Mutating a nanobody against an AsnC/Lrp protein

Target, the transcription regulator AsnC/Lrp ligand binding domain-containing protein from Chloroflexota: MKAYVLVVANPGATKAVYAALSEVKGVTACHEVMGPYDIVAEIDVEDLADVPPILSDHIRTIPGVESTTSLVTFPE

Starting nanobody, numbered sequentially along its chain: EVQLVESGGGVVQPGGSLRLSCVASRIISSGTTMAWYRQTPGNQRDWLATITGSGGTYYADSVKGRFTVSRDNAKNTVYLQMNSLRPEDTALYYCRDNRYGYWGQGTLVTVSS

Modelled complex:
């Protein structure tokens, strides 16, 4: 199952945040984007309960992250 | 308990150099992303530089070409080499670890004649 994390980075920090996100276990894709967010990260997990720890411990704490917004997909 | 200790700050003339150190009391060197920030009174902390767990380095435009971040994993230490210092670089400098979310205590850099 997948979750998408929309990330806003501090001014000038987008490339640094992108690189750090790419090193987080469970993050399967990262894209720099245009619009109100700077990066979209895709997280692939076996259980929905795995998403909150990844966000709180490994993504929100990345230096340069200003805010995150998460979108969790419905199971198929 | 993990603490981040910054050191190496001091008073320096414009154009001078300083090397700051960030040492963790315990485990932060192994594959962690570390960053340097600075803060002047009444302002937010400004991001300056990041070194990723794999060793990639990234800089704010205001310091690019003058500051260099590096890491010595054997010493559990991250460094910020600051060259061509300007009065505008006067600030309290902090390091941060992405795994534990801790701020260091800071080290003061004063650039004045």

Every structure here is predicted, and every verdict on binding is computed from those structures rather than measured.

Problem: What happens when the nanobody takes Thr52 to Tyr in CDR2 and Asn98 to Tyr in CDR3?

Solution: Predicted affinity decreases sharply. Thr52 originally touches target Ala19 and hydrogen-bonds to target Glu23, while Asn98 makes a backbone hydrogen bond with target Thr61 and rests against target Pro63. The mutant cannot be placed reliably, perhaps because one or both rings are too bulky. The starting design stays.

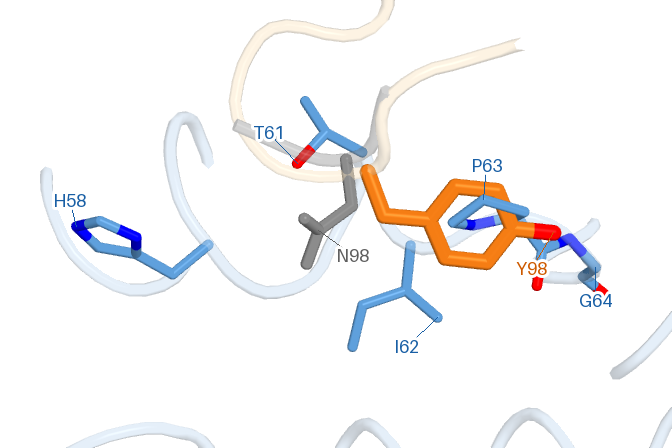
Asn98 to Tyr is overlaid on the starting pose near target Thr61 and Pro63, with the old side chain gray, the new one orange and target residues blue. Each close-up shows one of several predicted models, with close polar atoms joined by dashes; some don't hold up in repeat predictions, and the text doesn't count them.

Problem: What about Thr52 to Ile with Gly53 to Ser, both in CDR2?

Solution: This mutant is predicted to bind better and becomes the best design so far. Ile52 trades threonine's hydrogen bond for packing against target Ala19, Ala20 and Glu23. Ser53 keeps glycine's backbone hydrogen bond to that glutamate, although binder Thr33 loses touch with target Ala20. A branched hydrocarbon plausibly suits these helical alanines, but the credit belongs to the pair, and both are carried forward.

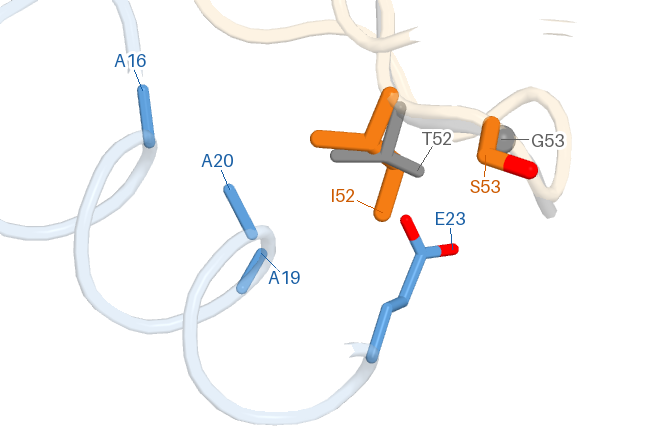
Thr52 to Ile and Gly53 to Ser appear beside target Ala19, Ala20 and Glu23.

Problem: How does this design respond to Tyr58 to Glu and Asn98 to Arg?

Solution: The pair is predicted to be severely damaging. In CDR2, Tyr58 lies across target Lys15, Ala16 and Ala19, a helical surface that glutamate would probably cover poorly. With no dependable pose, either mutation could be responsible.

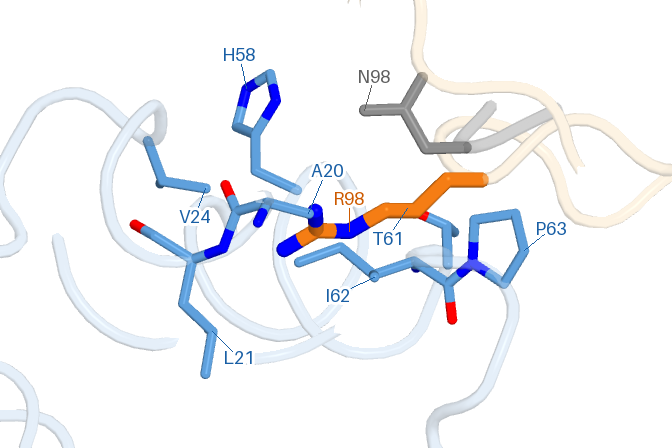
Asn98 to Arg is overlaid on the earlier pose near target Thr61 and Pro63.

Problem: What follows from Tyr58 to Ser with Tyr100 to Arg?

Solution: Predicted binding is much worse, and no clear pose emerges. Tyr100 in CDR3 has no lasting target contact, so suspicion falls on position 58, where serine is too short to replace the ring.

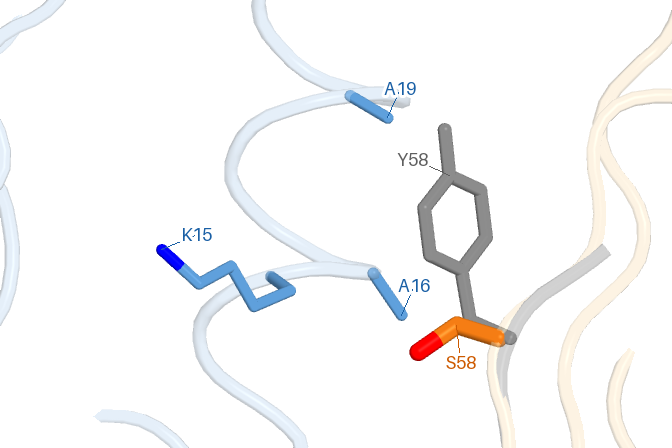
Tyr58 to Ser is overlaid on the earlier pose beside target Lys15, Ala16 and Ala19.

Problem: How do Ser54 to Tyr, Tyr58 to Asn and Asp97 to Asn fare?

Solution: They are predicted to impair binding greatly, leaving the placement uncertain. Ser54 hydrogen-bonds to target Glu23 through backbone and side chain, whereas Asp97 only grazes target Thr61 and Pro63. Losing the small hydroxyl at 54 or the ring at 58 seems the likelier cost.

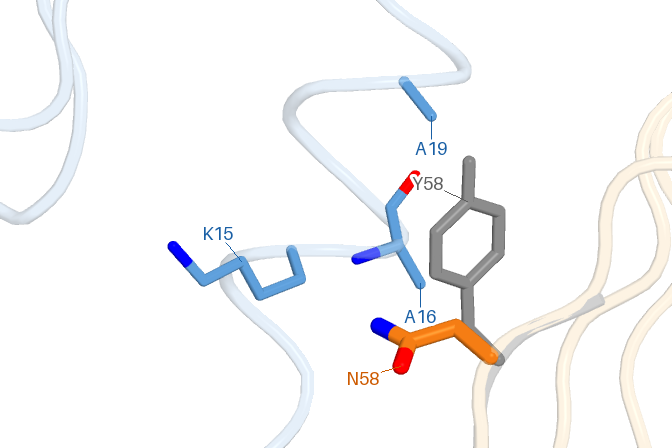
Target Lys15, Ala16 and Ala19 flank Tyr58 to Asn, drawn on the earlier pose.

Problem: What do Ile52 to Ala and Tyr100 to Ile do?

Solution: Predicted affinity decreases steeply, with no trustworthy complex. Alanine probably cannot reach across target Ala19, Ala20 and Glu23 as isoleucine does, although the CDR3 mutation may also contribute.

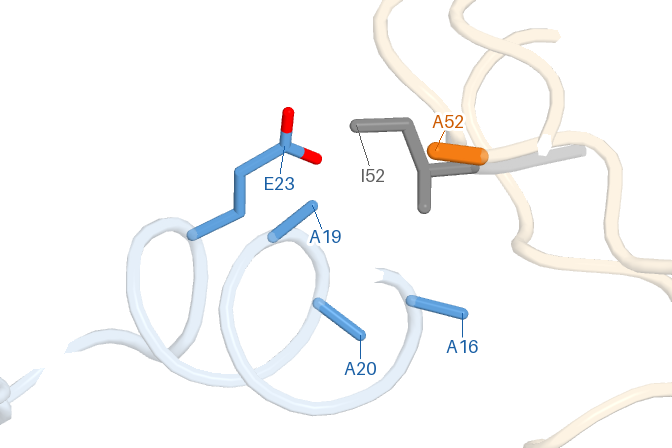
Ile52 to Ala is shown with target Ala19, Ala20 and Glu23.

Problem: Where do Arg96 to Thr and Asn98 to Arg, both in CDR3, lead?

Solution: The mutant is predicted to bind far worse. Arg96 only brushes target Pro63, but Asn98 supplies the backbone hydrogen bond with target Thr61. The new pose is unresolved; a reshaped loop might forfeit that bond.

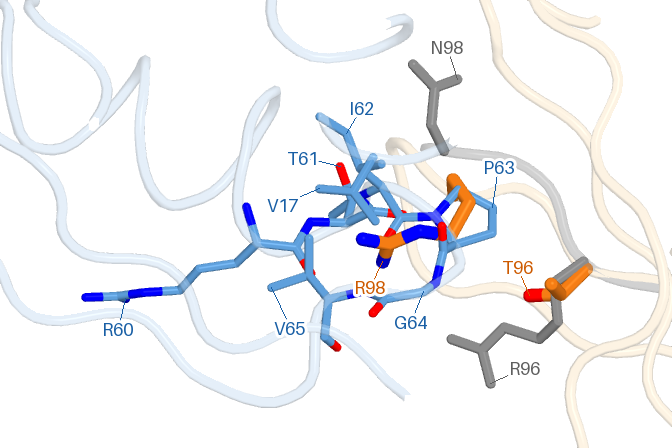
Asn98 to Arg and Arg96 to Thr are overlaid on the earlier pose near target Thr61 and Pro63.

Problem: What comes of Ser53 to Arg, Tyr58 to Arg and Asp97 to Ser?

Solution: Predicted affinity decreases greatly, and the nanobody finds no definite position. Arg53 could in principle pair with target Glu23, but any such attraction apparently fails to offset the other changes, including removal of the ring from target Lys15, Ala16 and Ala19.

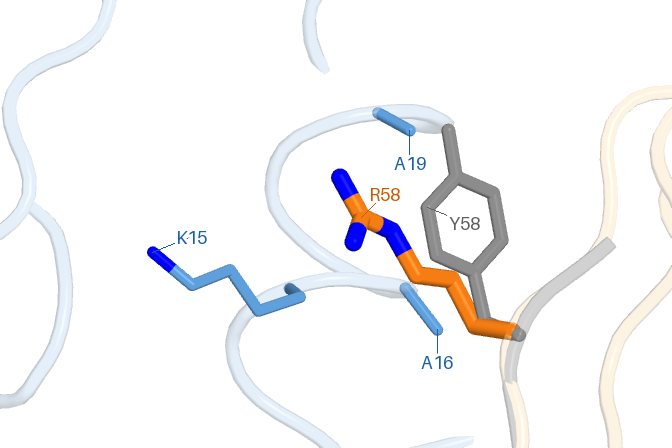
Tyr58 to Arg is drawn on the earlier pose with target Lys15, Ala16 and Ala19.

Problem: And if Asn98 to Arg comes with Tyr100 to Asn?

Solution: This is predicted to be highly damaging, with no settled pose. Arg98 has now fared poorly with different partners, suggesting that it cannot stand in for the compact asparagine beside target Thr61.

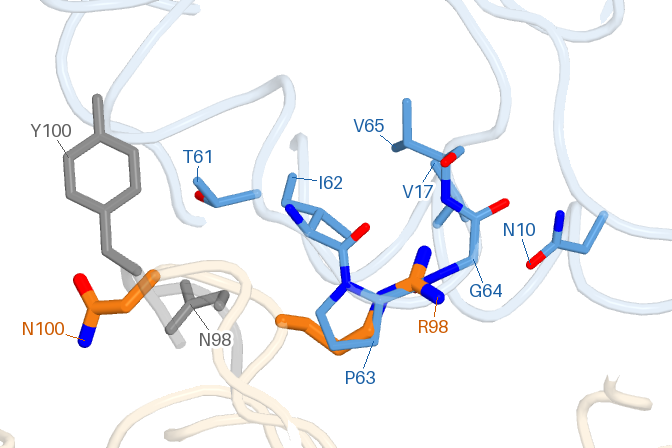
Asn98 to Arg and Tyr100 to Asn are overlaid on the earlier pose near target Thr61 and Pro63.

Problem: How does CDR2 take Thr50 to Val, Ile52 to Leu and Ser54 to Asp?

Solution: The mutant is predicted to bind much worse and cannot be positioned reliably. Asp54 puts a negative charge where serine hydrogen-bonds to target Glu23, which probably repels it. Altered packing of position 50 on target Ala16, or of position 52 further along the helix, may add to the loss.

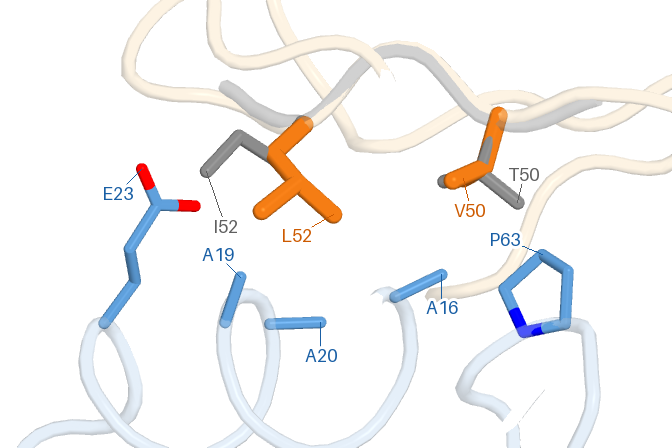
Ile52 to Leu and Thr50 to Val are drawn on the earlier pose beside target Ala16, Ala19 and Ala20.

Problem: What is the effect of Thr33 to Ala, Arg96 to Thr and Asn98 to Gln?

Solution: Together they are predicted to impair binding severely, and the pose is uncertain. In CDR1, alanine offers target Pro63 less surface than Thr33 does. Glutamine retains the amide at 98, so length may matter there, although this mutant cannot separate the causes.

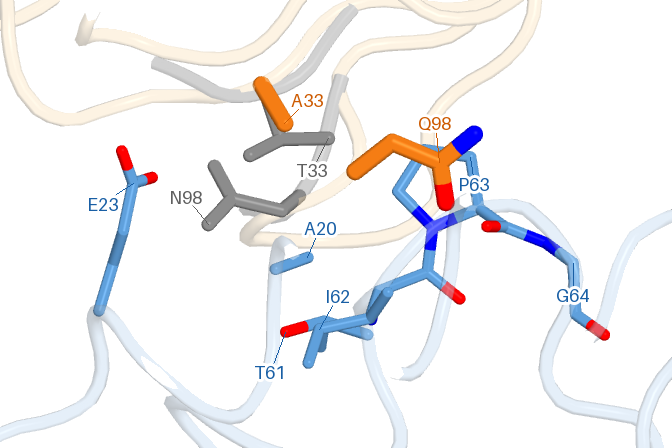
Asn98 to Gln and Thr33 to Ala are overlaid on the earlier pose with target Ala20, Thr61 and Pro63.

Problem: What about Thr33 to Phe, Tyr58 to Asp and Asn98 to His?

Solution: A large decrease in predicted affinity follows. The replaced residues touch target Pro63, the helix around target Ala16, and target Thr61, respectively. Without a credible pose, the loss cannot be assigned to any one of them.

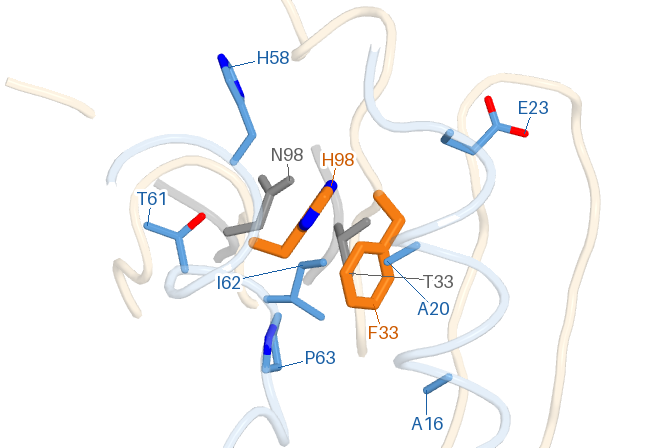
Asn98 to His and Thr33 to Phe appear with target Ala20, Thr61 and Pro63.

Problem: How do Ile52 to Leu, Ser53 to Ile and Tyr100 to Arg fare?

Solution: They are predicted to be very damaging, and no firm placement results. Leucine branches further from the backbone than isoleucine and may fit target Ala19 and Ala20 less well, while a bulkier residue at 53 could disturb the backbone hydrogen bond to target Glu23.

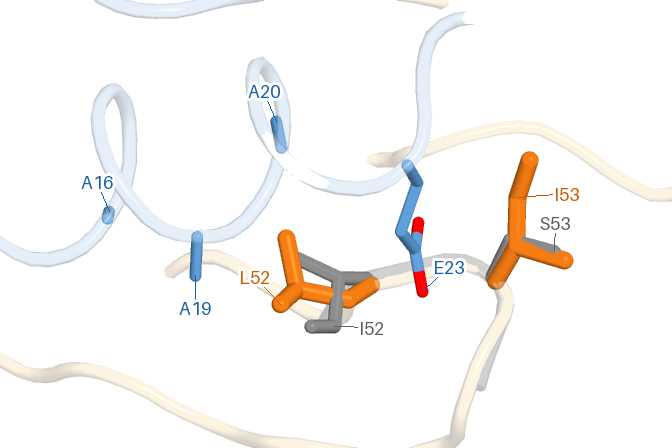
Ile52 to Leu and Ser53 to Ile are drawn on the earlier pose beside target Ala19, Ala20 and Glu23.

Problem: What do Thr33 to Gly and Asp97 to Met do?

Solution: Predicted binding is far worse, with the complex unresolved. Glycine leaves no side chain to meet target Pro63. Asp97 makes little contact, but it might help to shape CDR3.

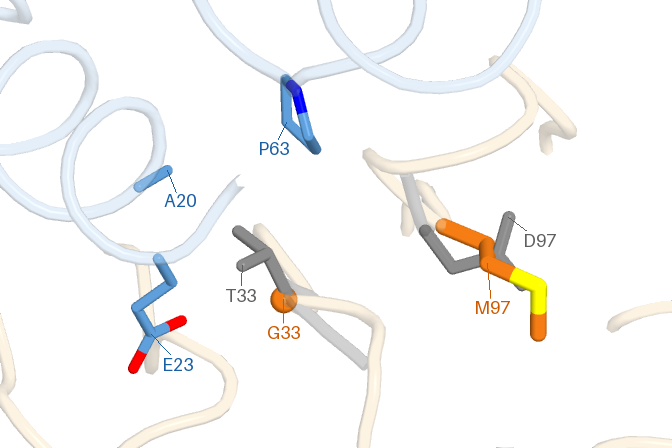
Thr33 to Gly and Asp97 to Met are overlaid on the earlier pose near target Ala20 and Pro63.

Problem: Where do Thr50 to Val, Asp97 to Phe and Tyr100 to Ser lead?

Solution: Predicted affinity decreases sharply, and the pose is unreliable. Only Thr50 has a firm contact, with target Ala16, and valine is nearly the same shape, so the contacts do not readily explain this result.

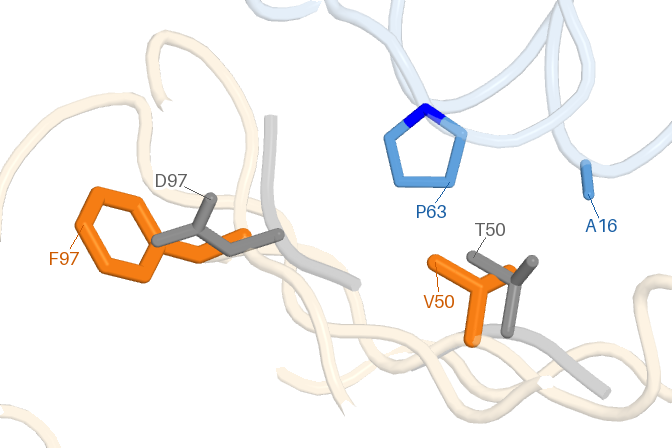
Thr50 to Val and Asp97 to Phe are shown with target Ala16 and Pro63.

Problem: What happens with Thr33 to Val, Ile52 to Thr and Gly56 to Thr?

Solution: The mutant is predicted to bind much worse. Val33 keeps target Pro63 and adds target Ala20, and binder Asn98 gains packing on that proline. However, Thr52 only skims target Ala19 and Glu23, and binder Ser53 and Ser54 lose their hydrogen bonds to the glutamate. Position 56 has no steady contact before or after. The loosening of CDR2 probably outweighs the added packing.

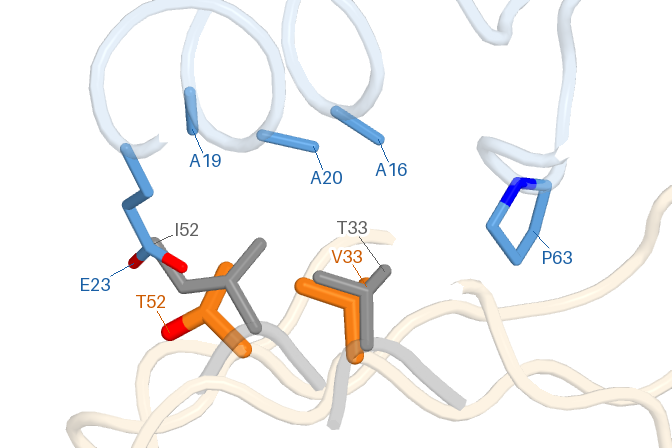
Ile52 to Thr and Thr33 to Val appear with target Ala19, Ala20, Glu23 and Pro63.

Problem: What comes of Ser30 to Asp, Thr33 to Val and Met34 to Ser, all in CDR1?

Solution: They are predicted to improve binding greatly, and all three are carried forward in the new best design so far. Val33 again spans target Ala20 and Pro63, this time with the CDR2 contacts intact, and binder Asn98 gains packing against target Thr61. A methyl in place of threonine's hydroxyl plausibly suits this nonpolar patch. Positions 30 and 34 make no lasting target contact but could influence the loop's shape, so valine cannot take sole credit.

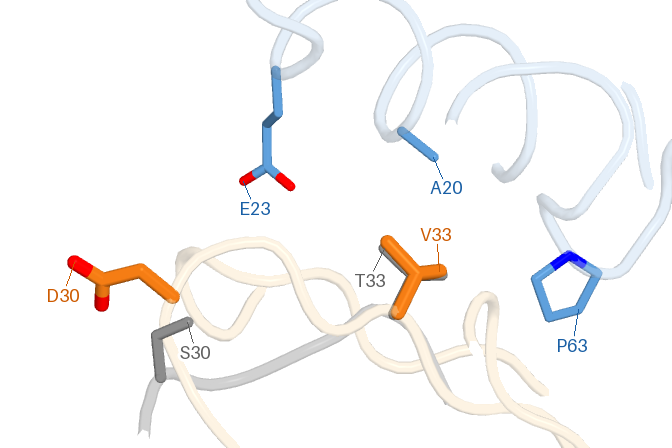
Thr33 to Val and Ser30 to Asp are shown with target Ala20, Glu23 and Pro63.

Problem: How does this design respond to Val33 to Phe, Ile52 to Leu and Asn98 to Ile?

Solution: The combination is predicted to be severely damaging, with no dependable pose. Phenylalanine may be too large for valine's place between target Ala20 and Pro63. The mutant also reshapes position 52 and removes the amide beside target Thr61.

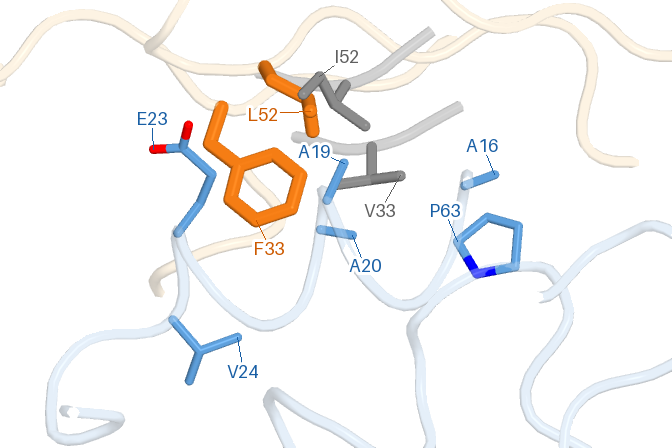
Ile52 to Leu and Val33 to Phe appear beside target Ala19, Ala20, Glu23 and Pro63.

Problem: What follows from Val33 to Ile, Ile52 to Phe and Ser54 to Gly?

Solution: Predicted affinity decreases steeply. Ile33 and Phe52 touch the same target residues as their predecessors, but Gly54 loses serine's hydrogen bonds to target Glu23. Binder Ser53 also lets go of that glutamate, and framework Tyr37 loses a hydrogen bond to target Asn10. Larger nonpolar side chains apparently cannot make up for these bonds, and may help to pull them apart.

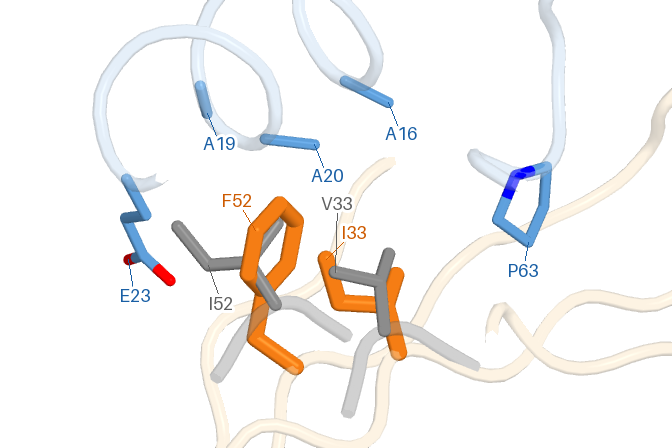
Ile52 to Phe and Val33 to Ile are shown with target Ala19, Ala20, Glu23 and Pro63.

The best design overall carries Ser30 to Asp, Thr33 to Val, Met34 to Ser, Thr52 to Ile and Gly53 to Ser. It is predicted to bind far better than the starting nanobody, and its interface is modelled with confidence.

Final nanobody: EVQLVESGGGVVQPGGSLRLSCVASRIISDGTVSAWYRQTPGNQRDWLATIISSGGTYYADSVKGRFTVSRDNAKNTVYLQMNSLRPEDTALYYCRDNRYGYWGQGTLVTVSS

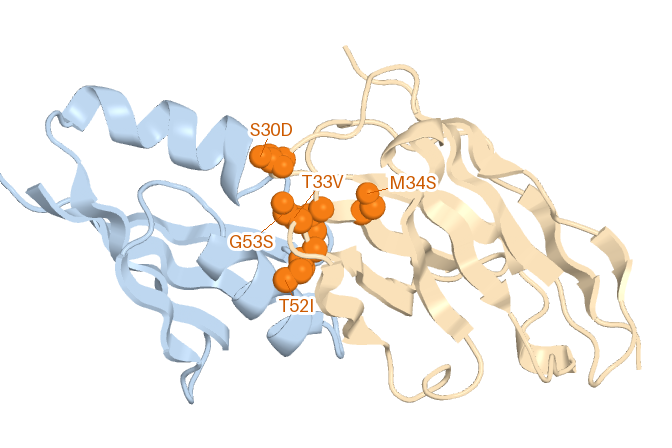
The whole final complex shows the target in pale blue and the nanobody in pale orange, with side chains that differ from the start as orange spheres.

The predictions favor a binder that covers the target's alanine-rich helix and the nearby target Pro63 with closely fitting, largely nonpolar side chains. On the nanobody, that means the beta-branched Val33 and Ile52 and the aromatic Tyr58, supported by Ala35, Trp47 and Thr50. They also favor keeping the hydrogen bonds around this patch: the small Ser53 and Ser54 with target Glu23, the compact Asn98 through a backbone bond with target Thr61, and Tyr37 with target Asn10 and the backbone of target Gly64.

The predictions disfavor mutants that put rings at binder positions 33 or 52, shrink those side chains, replace Tyr58 or Asn98, or bring bulk or negative charge to the serines facing target Glu23. Since every mutant combines mutations, each of these preferences is an inference, but added packing is predicted to pay off only in designs that keep their hydrogen bonds to that glutamate.